Engineer: The target is a domain from a putative surface-exposed, Ltp-like lipoprotein of Gordonia mangrovi, and the binder is a nanobody.

Target sequence: MMGMSKQGLIRQLSSDAGDGFSVKDATVAVNHIEQQGDVDWNAEAVEAGQAYLDMMGMSRSGLIQQLTSDAGDQFTLEQATYAADQLGV

Starting nanobody: QVQLVESGGGVVQTGDSLMLSCTVSGHTASLQVVGWFRQTPRKQREFVAAIDLRDGSAIYGNSVKGRFTVSRDNAKNMVYLRMNSLKPEDTAVYFCAVLRFWGVQILRPEGYDYWGQGTQVTVSS

This is the structural model for those sequences.
Amino acid sequence: MMGMSKQGLIRQLSSDAGDGFSVKDATVAVNHIEQQGDVDWNAEAVEAGQAYLDMMGMSRSGLIQQLTSDAGDQFTLEQATYAADQLGV
Amino acid sequence: QVQLVESGGGVVQTGDSLMLSCTVSGHTASLQVVGWFRQTPRKQREFVAAIDLRDGSAIYGNSVKGRFTVSRDNAKNMVYLRMNSLKPEDTAVYFCAVLRFWGVQILRPEGYDYWGQGTQVTVSS
Repeated sequence: MMGMSKQGLIRQLSSDAGDGFSVKDATVAVNHIEQQGDVDWNAEAVEAGQAYLDMMGMSRSGLIQQLTSDAGDQFTLEQATYAADQLGV
Repeated sequence: QVQLVESGGGVVQTGDSLMLSCTVSGHTASLQVVGWFRQTPRKQREFVAAIDLRDGSAIYGNSVKGRFTVSRDNAKNMVYLRMNSLKPEDTAVYFCAVLRFWGVQILRPEGYDYWGQGTQVTVSS
């Protein structure tokens, strides 16, 4: 999903300015996509991490902080760590 | 619904400073990010900088880091881009744009919901 985390996508879908789903309905929809194998959250984290690194220089800890921010991308620490490992930082 | 107006563009010399303004009006309650992009003829819009309107956190593209500063004045519904040490390579039309959430999508023009019409900056050698 263009480098979007599970929680980020739920937030996107349940925003009043977004698609207007309830949090419950957004969670159901995202879980369905996950069960269908249509998304890999580790791969999304790598895609997001690559986008940040292409645009700006970041340390490992800076990238992990960026990807896990509650106000921002909301990847899990495990997903952000995986992305940092895959991207060689 | 949401209107964006850039101002402050013009013709300046290499080494000069310039400050652009972006006025954001309309139904803005769900918008959290202002991004700045720039575009030259025959090229896609390039990410310049973005600011989170809630806490003032900012990120910068590599080509402008250290020279440009983005800031906000929420009371006036304004965001500013201060451009120092301008180079001919900074010549472009500069756009502000708004987005609902802080995240990786702020780096991409396709992630933004509303755009201004742009203001021209020309840096002479």

Where is the site?

Analyst: It spans helices and loops, including the target's Met2, Arg11 to Ala17, Ala48 to Met58 and Gly72. Numbering is sequential along each chain, with no antibody scheme. All structures and binding outcomes here are predictions, unsupported by affinity measurements.

Engineer: Each candidate is compared with the template, the best design so far. The first has tyrosine in place of Phe101, phenylalanine in place of Trp102 and arginine in place of Gln105, all in CDR3.

Analyst: Phe101 lies against target Arg11, Gln12 and Ser15, Trp102 against target Gly72, and Gln105 hydrogen-bonds to the target's Met2 backbone. The combination is predicted to impair binding severely. No reliable pose emerges, and the mutations' effects cannot be separated.

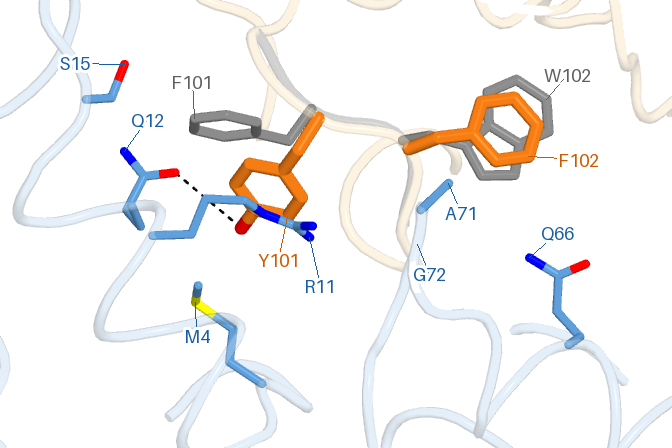
Tyrosine in place of Phe101 and phenylalanine in place of Trp102, with old side chains gray, new ones orange, and target residues including Arg11, Gln12, Ser15 and Gly72 blue. Throughout, dashed lines are the polar contacts of just the one model drawn; the description keeps to bonds found in a majority of the models.

Engineer: What about arginine in place of Gln105 alone?

Analyst: Gln105 makes that hydrogen bond to target Met2. The modelled interaction gets weaker. Arginine loses the bond and rests against target Met4, and its charge may be unwelcome among methionines.

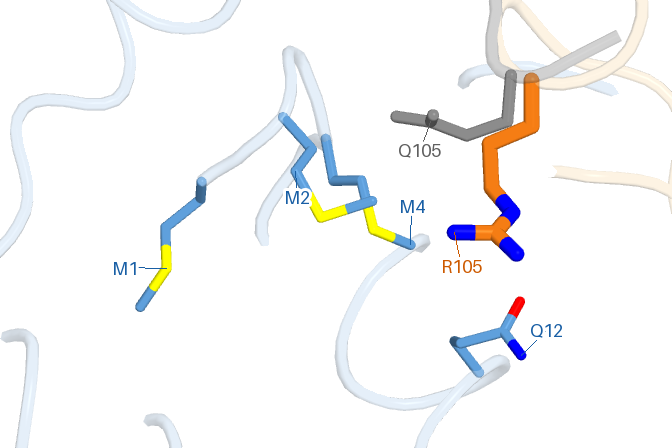
Arginine in place of Gln105, with target Met1, Met2, Met4 and Gln12.

Engineer: And serine in place of Leu107?

Analyst: This CDR3 leucine nestles against target Ala51, Tyr52 and Met55. Predicted binding falls sharply, and the nanobody has no dependable placement. Small, polar serine probably leaves that hydrophobic helix face uncovered.

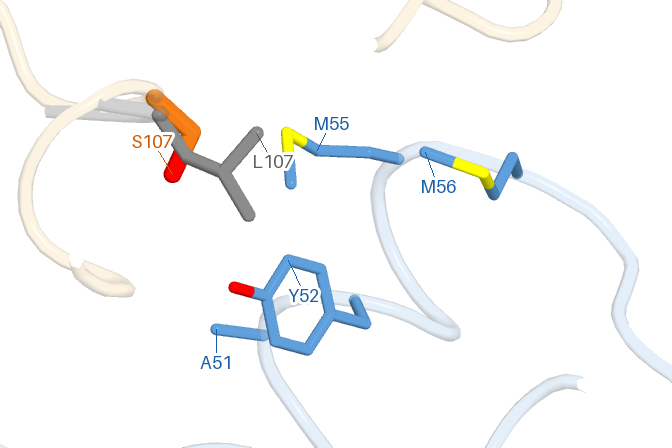
Serine in place of Leu107, with target Ala51, Tyr52, Met55 and Met56.

Engineer: Next come tyrosine in place of Phe101, asparagine in place of Gly103 and arginine in place of Gln105.

Analyst: Phe101 and Gln105 have their original contacts, while Gly103 grazes target Tyr52, Gly72 and Asp73. Together the mutations are predicted to impair binding. Tyrosine keeps target Arg11 and Ser15, asparagine meets Asp73, and arginine touches Met4 and hydrogen-bonds to Gln12. The arginine is unfavorable alone, so the other two remain unjudged.

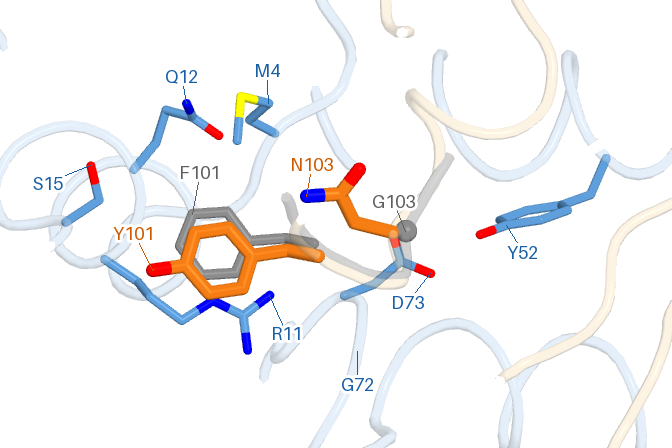
Tyrosine in place of Phe101 and asparagine in place of Gly103, with target Arg11, Ser15, Gly72 and Asp73.

Engineer: How about phenylalanine in place of Ser30, with methionine in place of Val104?

Analyst: Ser30, in CDR1, touches target Ala17. Val104 sits against target Gly3, Ala48 and Tyr52, and its backbone hydrogen-bonds to Tyr52 and Asp73. The modelled interaction gets much weaker, with no trustworthy pose. Methionine may overfill the valine's space, though the bulky phenylalanine could also be responsible.

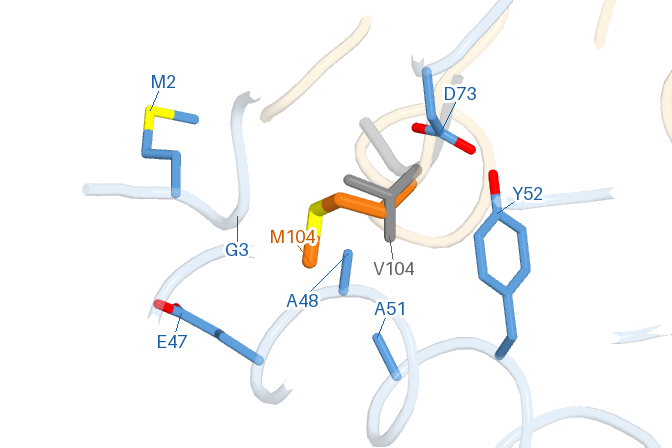
Methionine in place of Val104, with target Gly3, Ala48, Tyr52 and Asp73.

Engineer: What does leucine in place of Gln105 do?

Analyst: It removes the amide that bonds to target Met2. Predicted binding is essentially unchanged. Leucine lies against target Met2 and Met4, so hydrophobic contact may make up for the hydrogen bond. The template keeps glutamine.

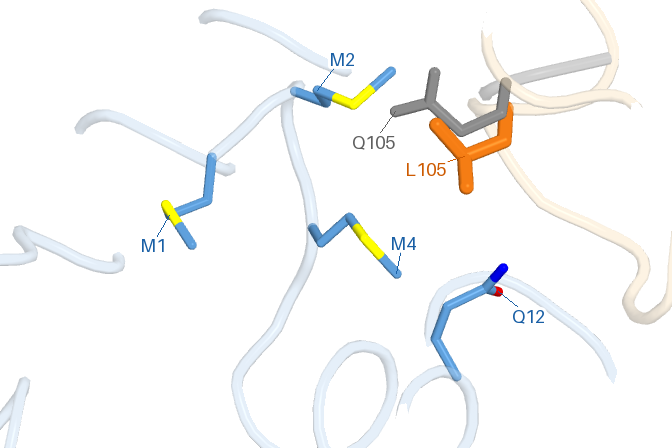
Leucine in place of Gln105, with target Met1, Met2, Met4 and Gln12.

Engineer: And threonine in place of Ser30?

Analyst: The serine's partner is target Ala17. The modelled interaction holds about level. Threonine makes no lasting contact, suggesting that this one matters little, and serine stays.

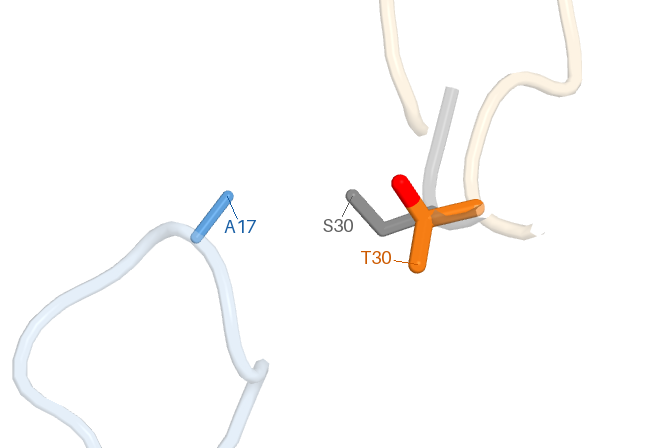
Threonine in place of Ser30, with target Ala17.

Engineer: Now tyrosine in place of Phe101, with valine in place of Leu107.

Analyst: Phe101 covers the target's Arg11 region and Leu107 its Ala51, Tyr52 and Met55 patch. This pair is predicted to impair binding greatly, leaving the pose uncertain. Valine may be too short for the patch, which would fit the serine result, but the tyrosine could contribute.

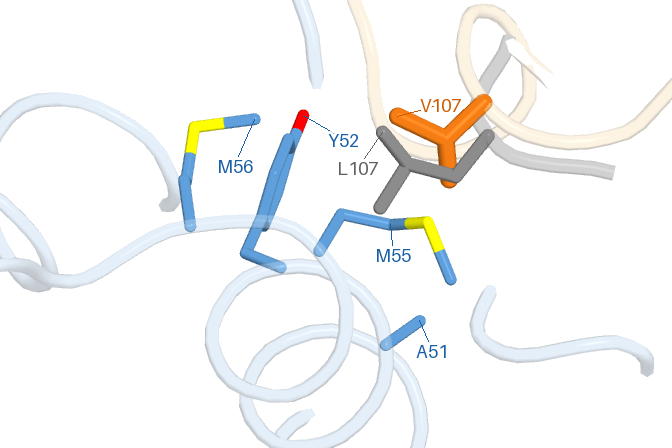
Valine in place of Leu107, with target Ala51, Tyr52, Met55 and Met56.

Engineer: What about lysine in place of Ile59, in CDR2?

Analyst: Ile59 rests against target Met56. The mutation is predicted to improve binding. Lysine keeps Met56, reaches target Tyr52 and Gln66, and hydrogen-bonds to Gln66. Its long hydrocarbon stem probably preserves the packing while its amine finds a polar partner. This becomes the template.

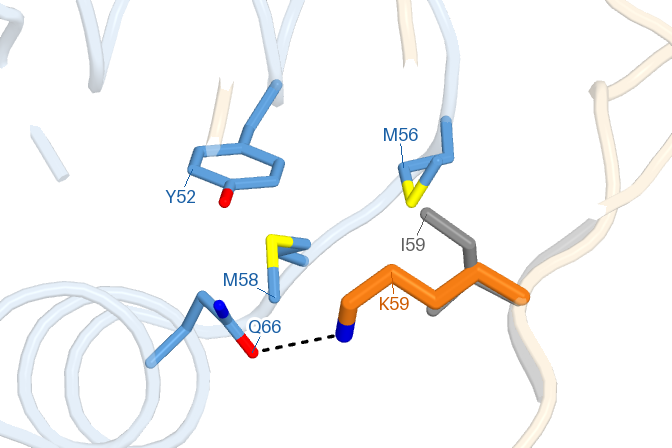
Lysine in place of Ile59, with target Tyr52, Met56, Met58 and Gln66.

Engineer: Then glycine in place of Ala29, with methionine in place of Ile106?

Analyst: Neither Ala29 in CDR1 nor Ile106 in CDR3 touches the target consistently. The modelled interaction gets stronger. Glycine makes no steady contact, methionine only brushes target Tyr52, and Lys59 loses target Tyr52 and Gln66, so the contacts do not explain the gain. Both mutations join the template.

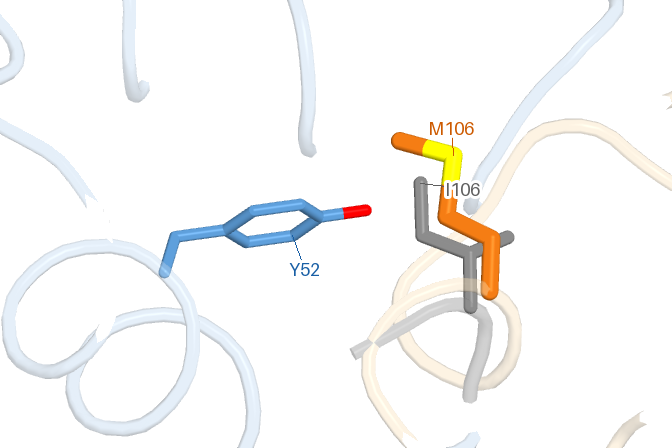
Methionine in place of Ile106, with target Tyr52.

Engineer: And aspartate in place of Glu110?

Analyst: This CDR3 glutamate has no regular partner on the target. Predicted binding stays about the same. Aspartate retains the charge and just skims target Met2, consistent with a peripheral position. The template is unchanged.

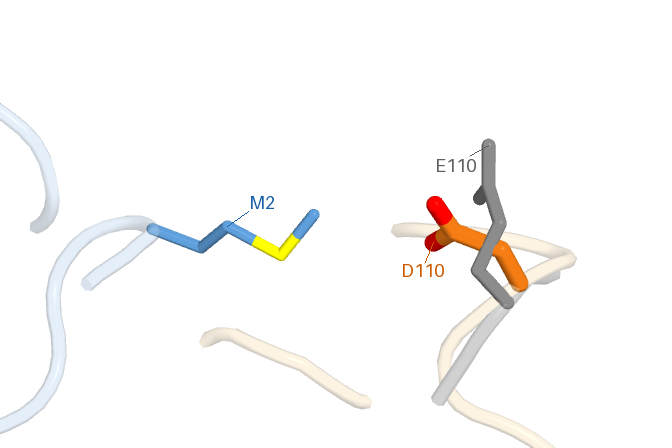
Aspartate in place of Glu110, with target Met2.

Engineer: The next candidate has tyrosine in place of Arg100, arginine in place of Phe101 and threonine in place of Val104.

Analyst: In this template, Arg100 hydrogen-bonds to target Ser15 and touches Ala17, and Phe101 contacts target Arg11 and Ser15. Val104 meets target Ala48 and Tyr52 and retains its backbone bonds. The modelled interaction weakens drastically, and no convincing complex forms. Arginine might be repelled by target Arg11, and threonine brings a hydroxyl into a hydrophobic spot, but no single cause is isolated.

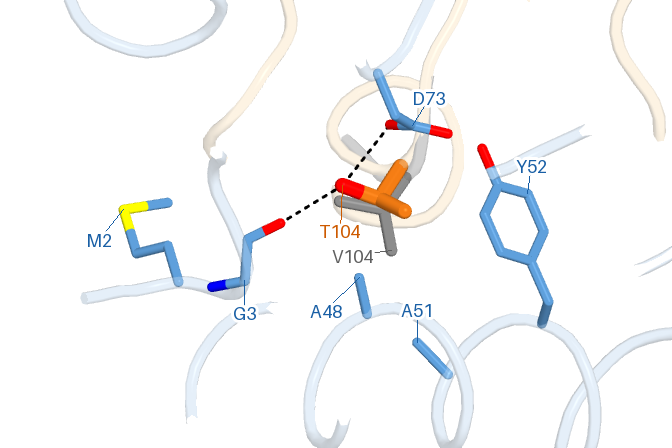
Threonine in place of Val104, with target Ala48, Ala51, Tyr52 and Asp73.

Engineer: What about glutamine in place of Arg100, with proline in place of Phe101?

Analyst: The same residues hold target Arg11, Ser15 and Ala17. The candidate is predicted to impair binding heavily, and its placement is unresolved. Proline removes the aromatic ring and constrains the backbone, making it a plausible cause, although glutamine is not cleared.

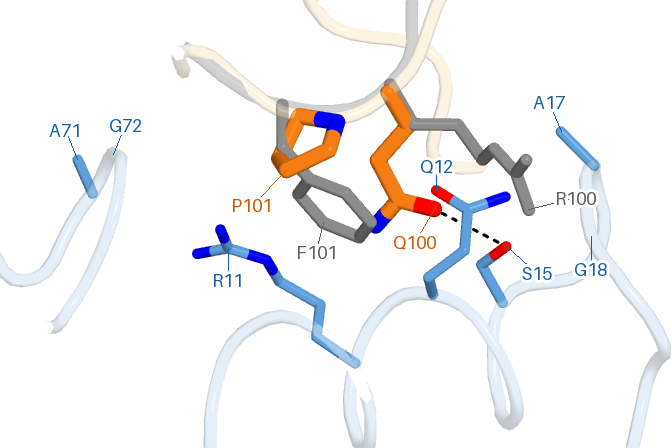
Glutamine in place of Arg100 and proline in place of Phe101, with target Arg11, Gln12, Ser15 and Ala17.

Engineer: And asparagine in place of Gly103, by itself?

Analyst: The glycine now makes only glancing contact with target Tyr52, Gln66 and Asp73. Binding is predicted to improve. Asparagine settles against target Asp73, and Lys59 regains target Tyr52 and Gln66, including the hydrogen bond. A small polar side chain may fill spare room and steady the loop. The template takes this mutation, whose benefit is not apparent in the earlier combination.

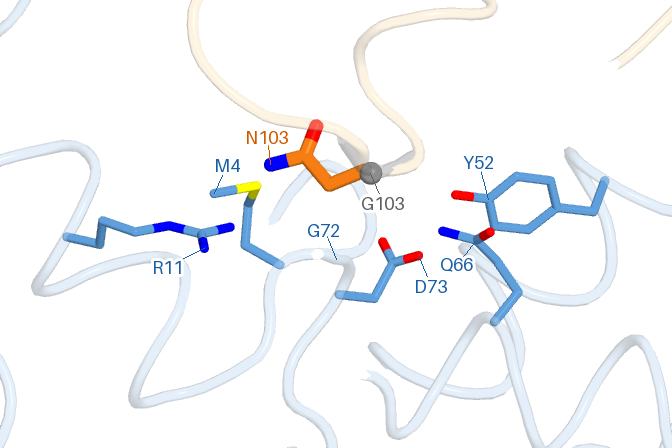
Asparagine in place of Gly103, with target Tyr52, Gln66, Gly72 and Asp73.

Engineer: Next are glutamate in place of Arg100, phenylalanine in place of Trp102 and aspartate in place of Glu110.

Analyst: Arg100 now contacts target Ser15 and Ala17, with a hydrogen bond to Ser15 and a salt bridge to Asp16. Trp102 hydrogen-bonds to target Gln66, partly through its backbone, and Glu110 has no steady partner. The modelled interaction gets stronger, and all three mutations enter the template.

Glutamate gives up the salt bridge but hydrogen-bonds to target Gln12, Ser15 and the Ala17 backbone. Phenylalanine keeps the backbone bond to Gln66, and aspartate stays clear of the target. Elsewhere, binder Arg54 loses its bond to target Ala71, and Lys59 loses its Tyr52 contact and Gln66 hydrogen bond. Glutamate's network may outweigh these losses, but the credit belongs to the set.

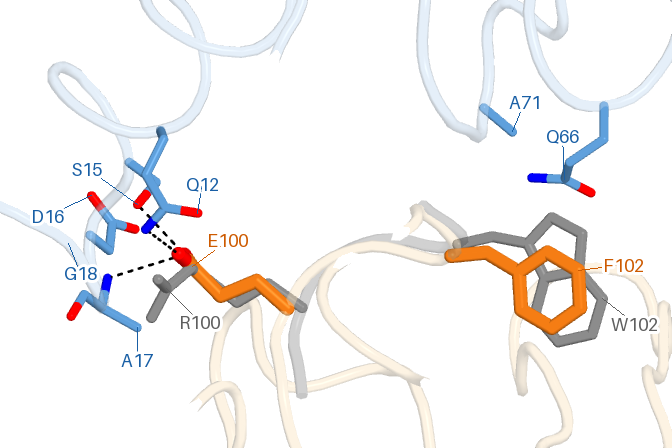
Glutamate in place of Arg100 and phenylalanine in place of Trp102, with target Gln12, Ser15, Asp16, Ala17 and Gln66.

Engineer: How about leucine in place of Ser30, with glutamine in place of Lys59?

Analyst: Ser30 lightly touches target Asp16 and Ala17, while Lys59 lies along target Met56 and Gln66. Predicted binding drops steeply. Leucine grazes target Ser15 and Asp16, and glutamine keeps Met56 and hydrogen-bonds to Gln66. Binder Phe47 and Phe102 gain contact with target Met56 and Gln66 respectively, while Glu100 no longer rests against Ala17. Leucine may disturb that region, or lysine's charge may matter, but these contacts hardly account for so large a loss.

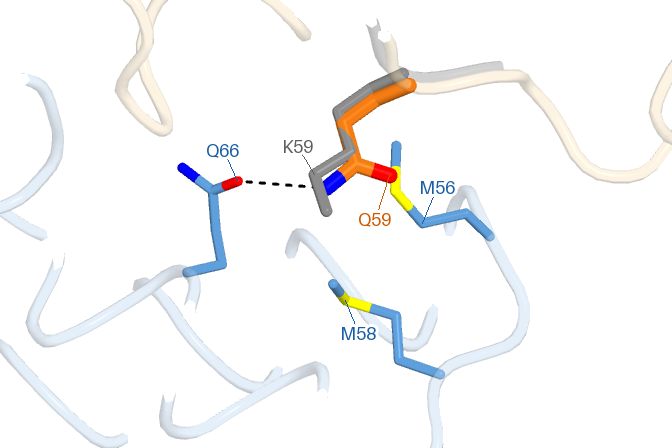
Glutamine in place of Lys59, with target Met56, Met58 and Gln66.

Engineer: And tyrosine in place of Asn103?

Analyst: Asn103 fits against target Gly72 and Asp73. The modelled interaction gets far weaker, with no credible pose. A space that accepts glycine and favors asparagine is probably too tight for an aromatic ring.

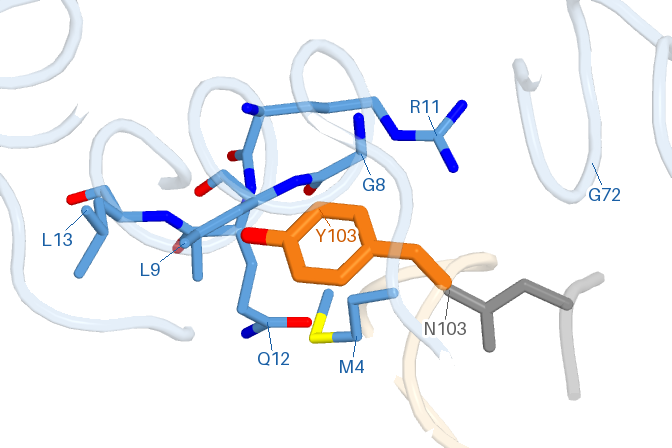
Tyrosine in place of Asn103, laid onto the template's pose, with target Met4, Arg11, Gln12 and Gly72.

Engineer: Which design is best overall?

Analyst: The template carrying Gly29, Lys59, Glu100, Phe102, Asn103, Met106 and Asp110. It is predicted to bind much better than the starting nanobody, with a confidently modelled interface.

Final sequence: QVQLVESGGGVVQTGDSLMLSCTVSGHTGSLQVVGWFRQTPRKQREFVAAIDLRDGSAKYGNSVKGRFTVSRDNAKNMVYLRMNSLKPEDTAVYFCAVLEFFNVQMLRPDGYDYWGQGTQVTVSS

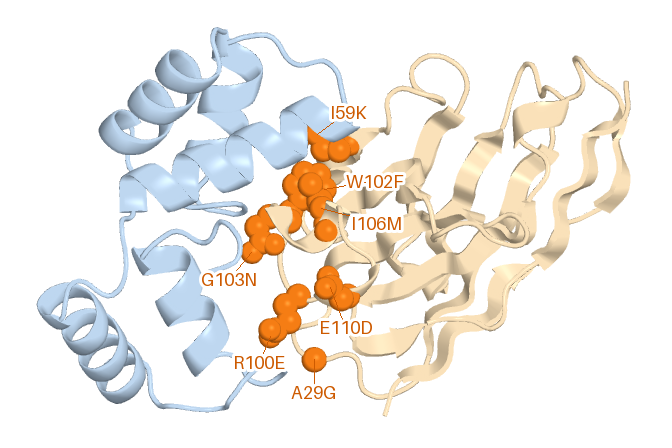
The whole final complex, with the target pale blue, the binder pale orange and the side chains that differ from the start as orange spheres.

Engineer: So what does this target want from a binder?

Analyst: The predictions favor a CDR3 that combines fitted hydrophobic side chains with polar ones. Leu107 covers target Ala51, Tyr52 and Met55, Val104 meets target Ala48 and Tyr52 while its backbone bonds to Tyr52 and Asp73, and Phe101 lies against target Arg11 and Ser15. Every candidate altering one of these fares worse, though only Leu107 is changed alone.

Binder position 103 favors a small amide beside target Asp73, and 105 accepts glutamine or leucine near target Met2. Glutamate at 100, facing target Gln12, Ser15 and Ala17, and phenylalanine at 102, beside target Gln66, are supported as part of a combination. Outside CDR3, position 59 favors lysine across target Met56 and Gln66, while framework Asn62 bonds to the target's Met55 and Gly57 backbone.

The predictions argue against a small polar residue at 107, a large ring at 103 and arginine at 105. Less certainly, they discourage bulk at 30 and replacing Phe101 or Val104.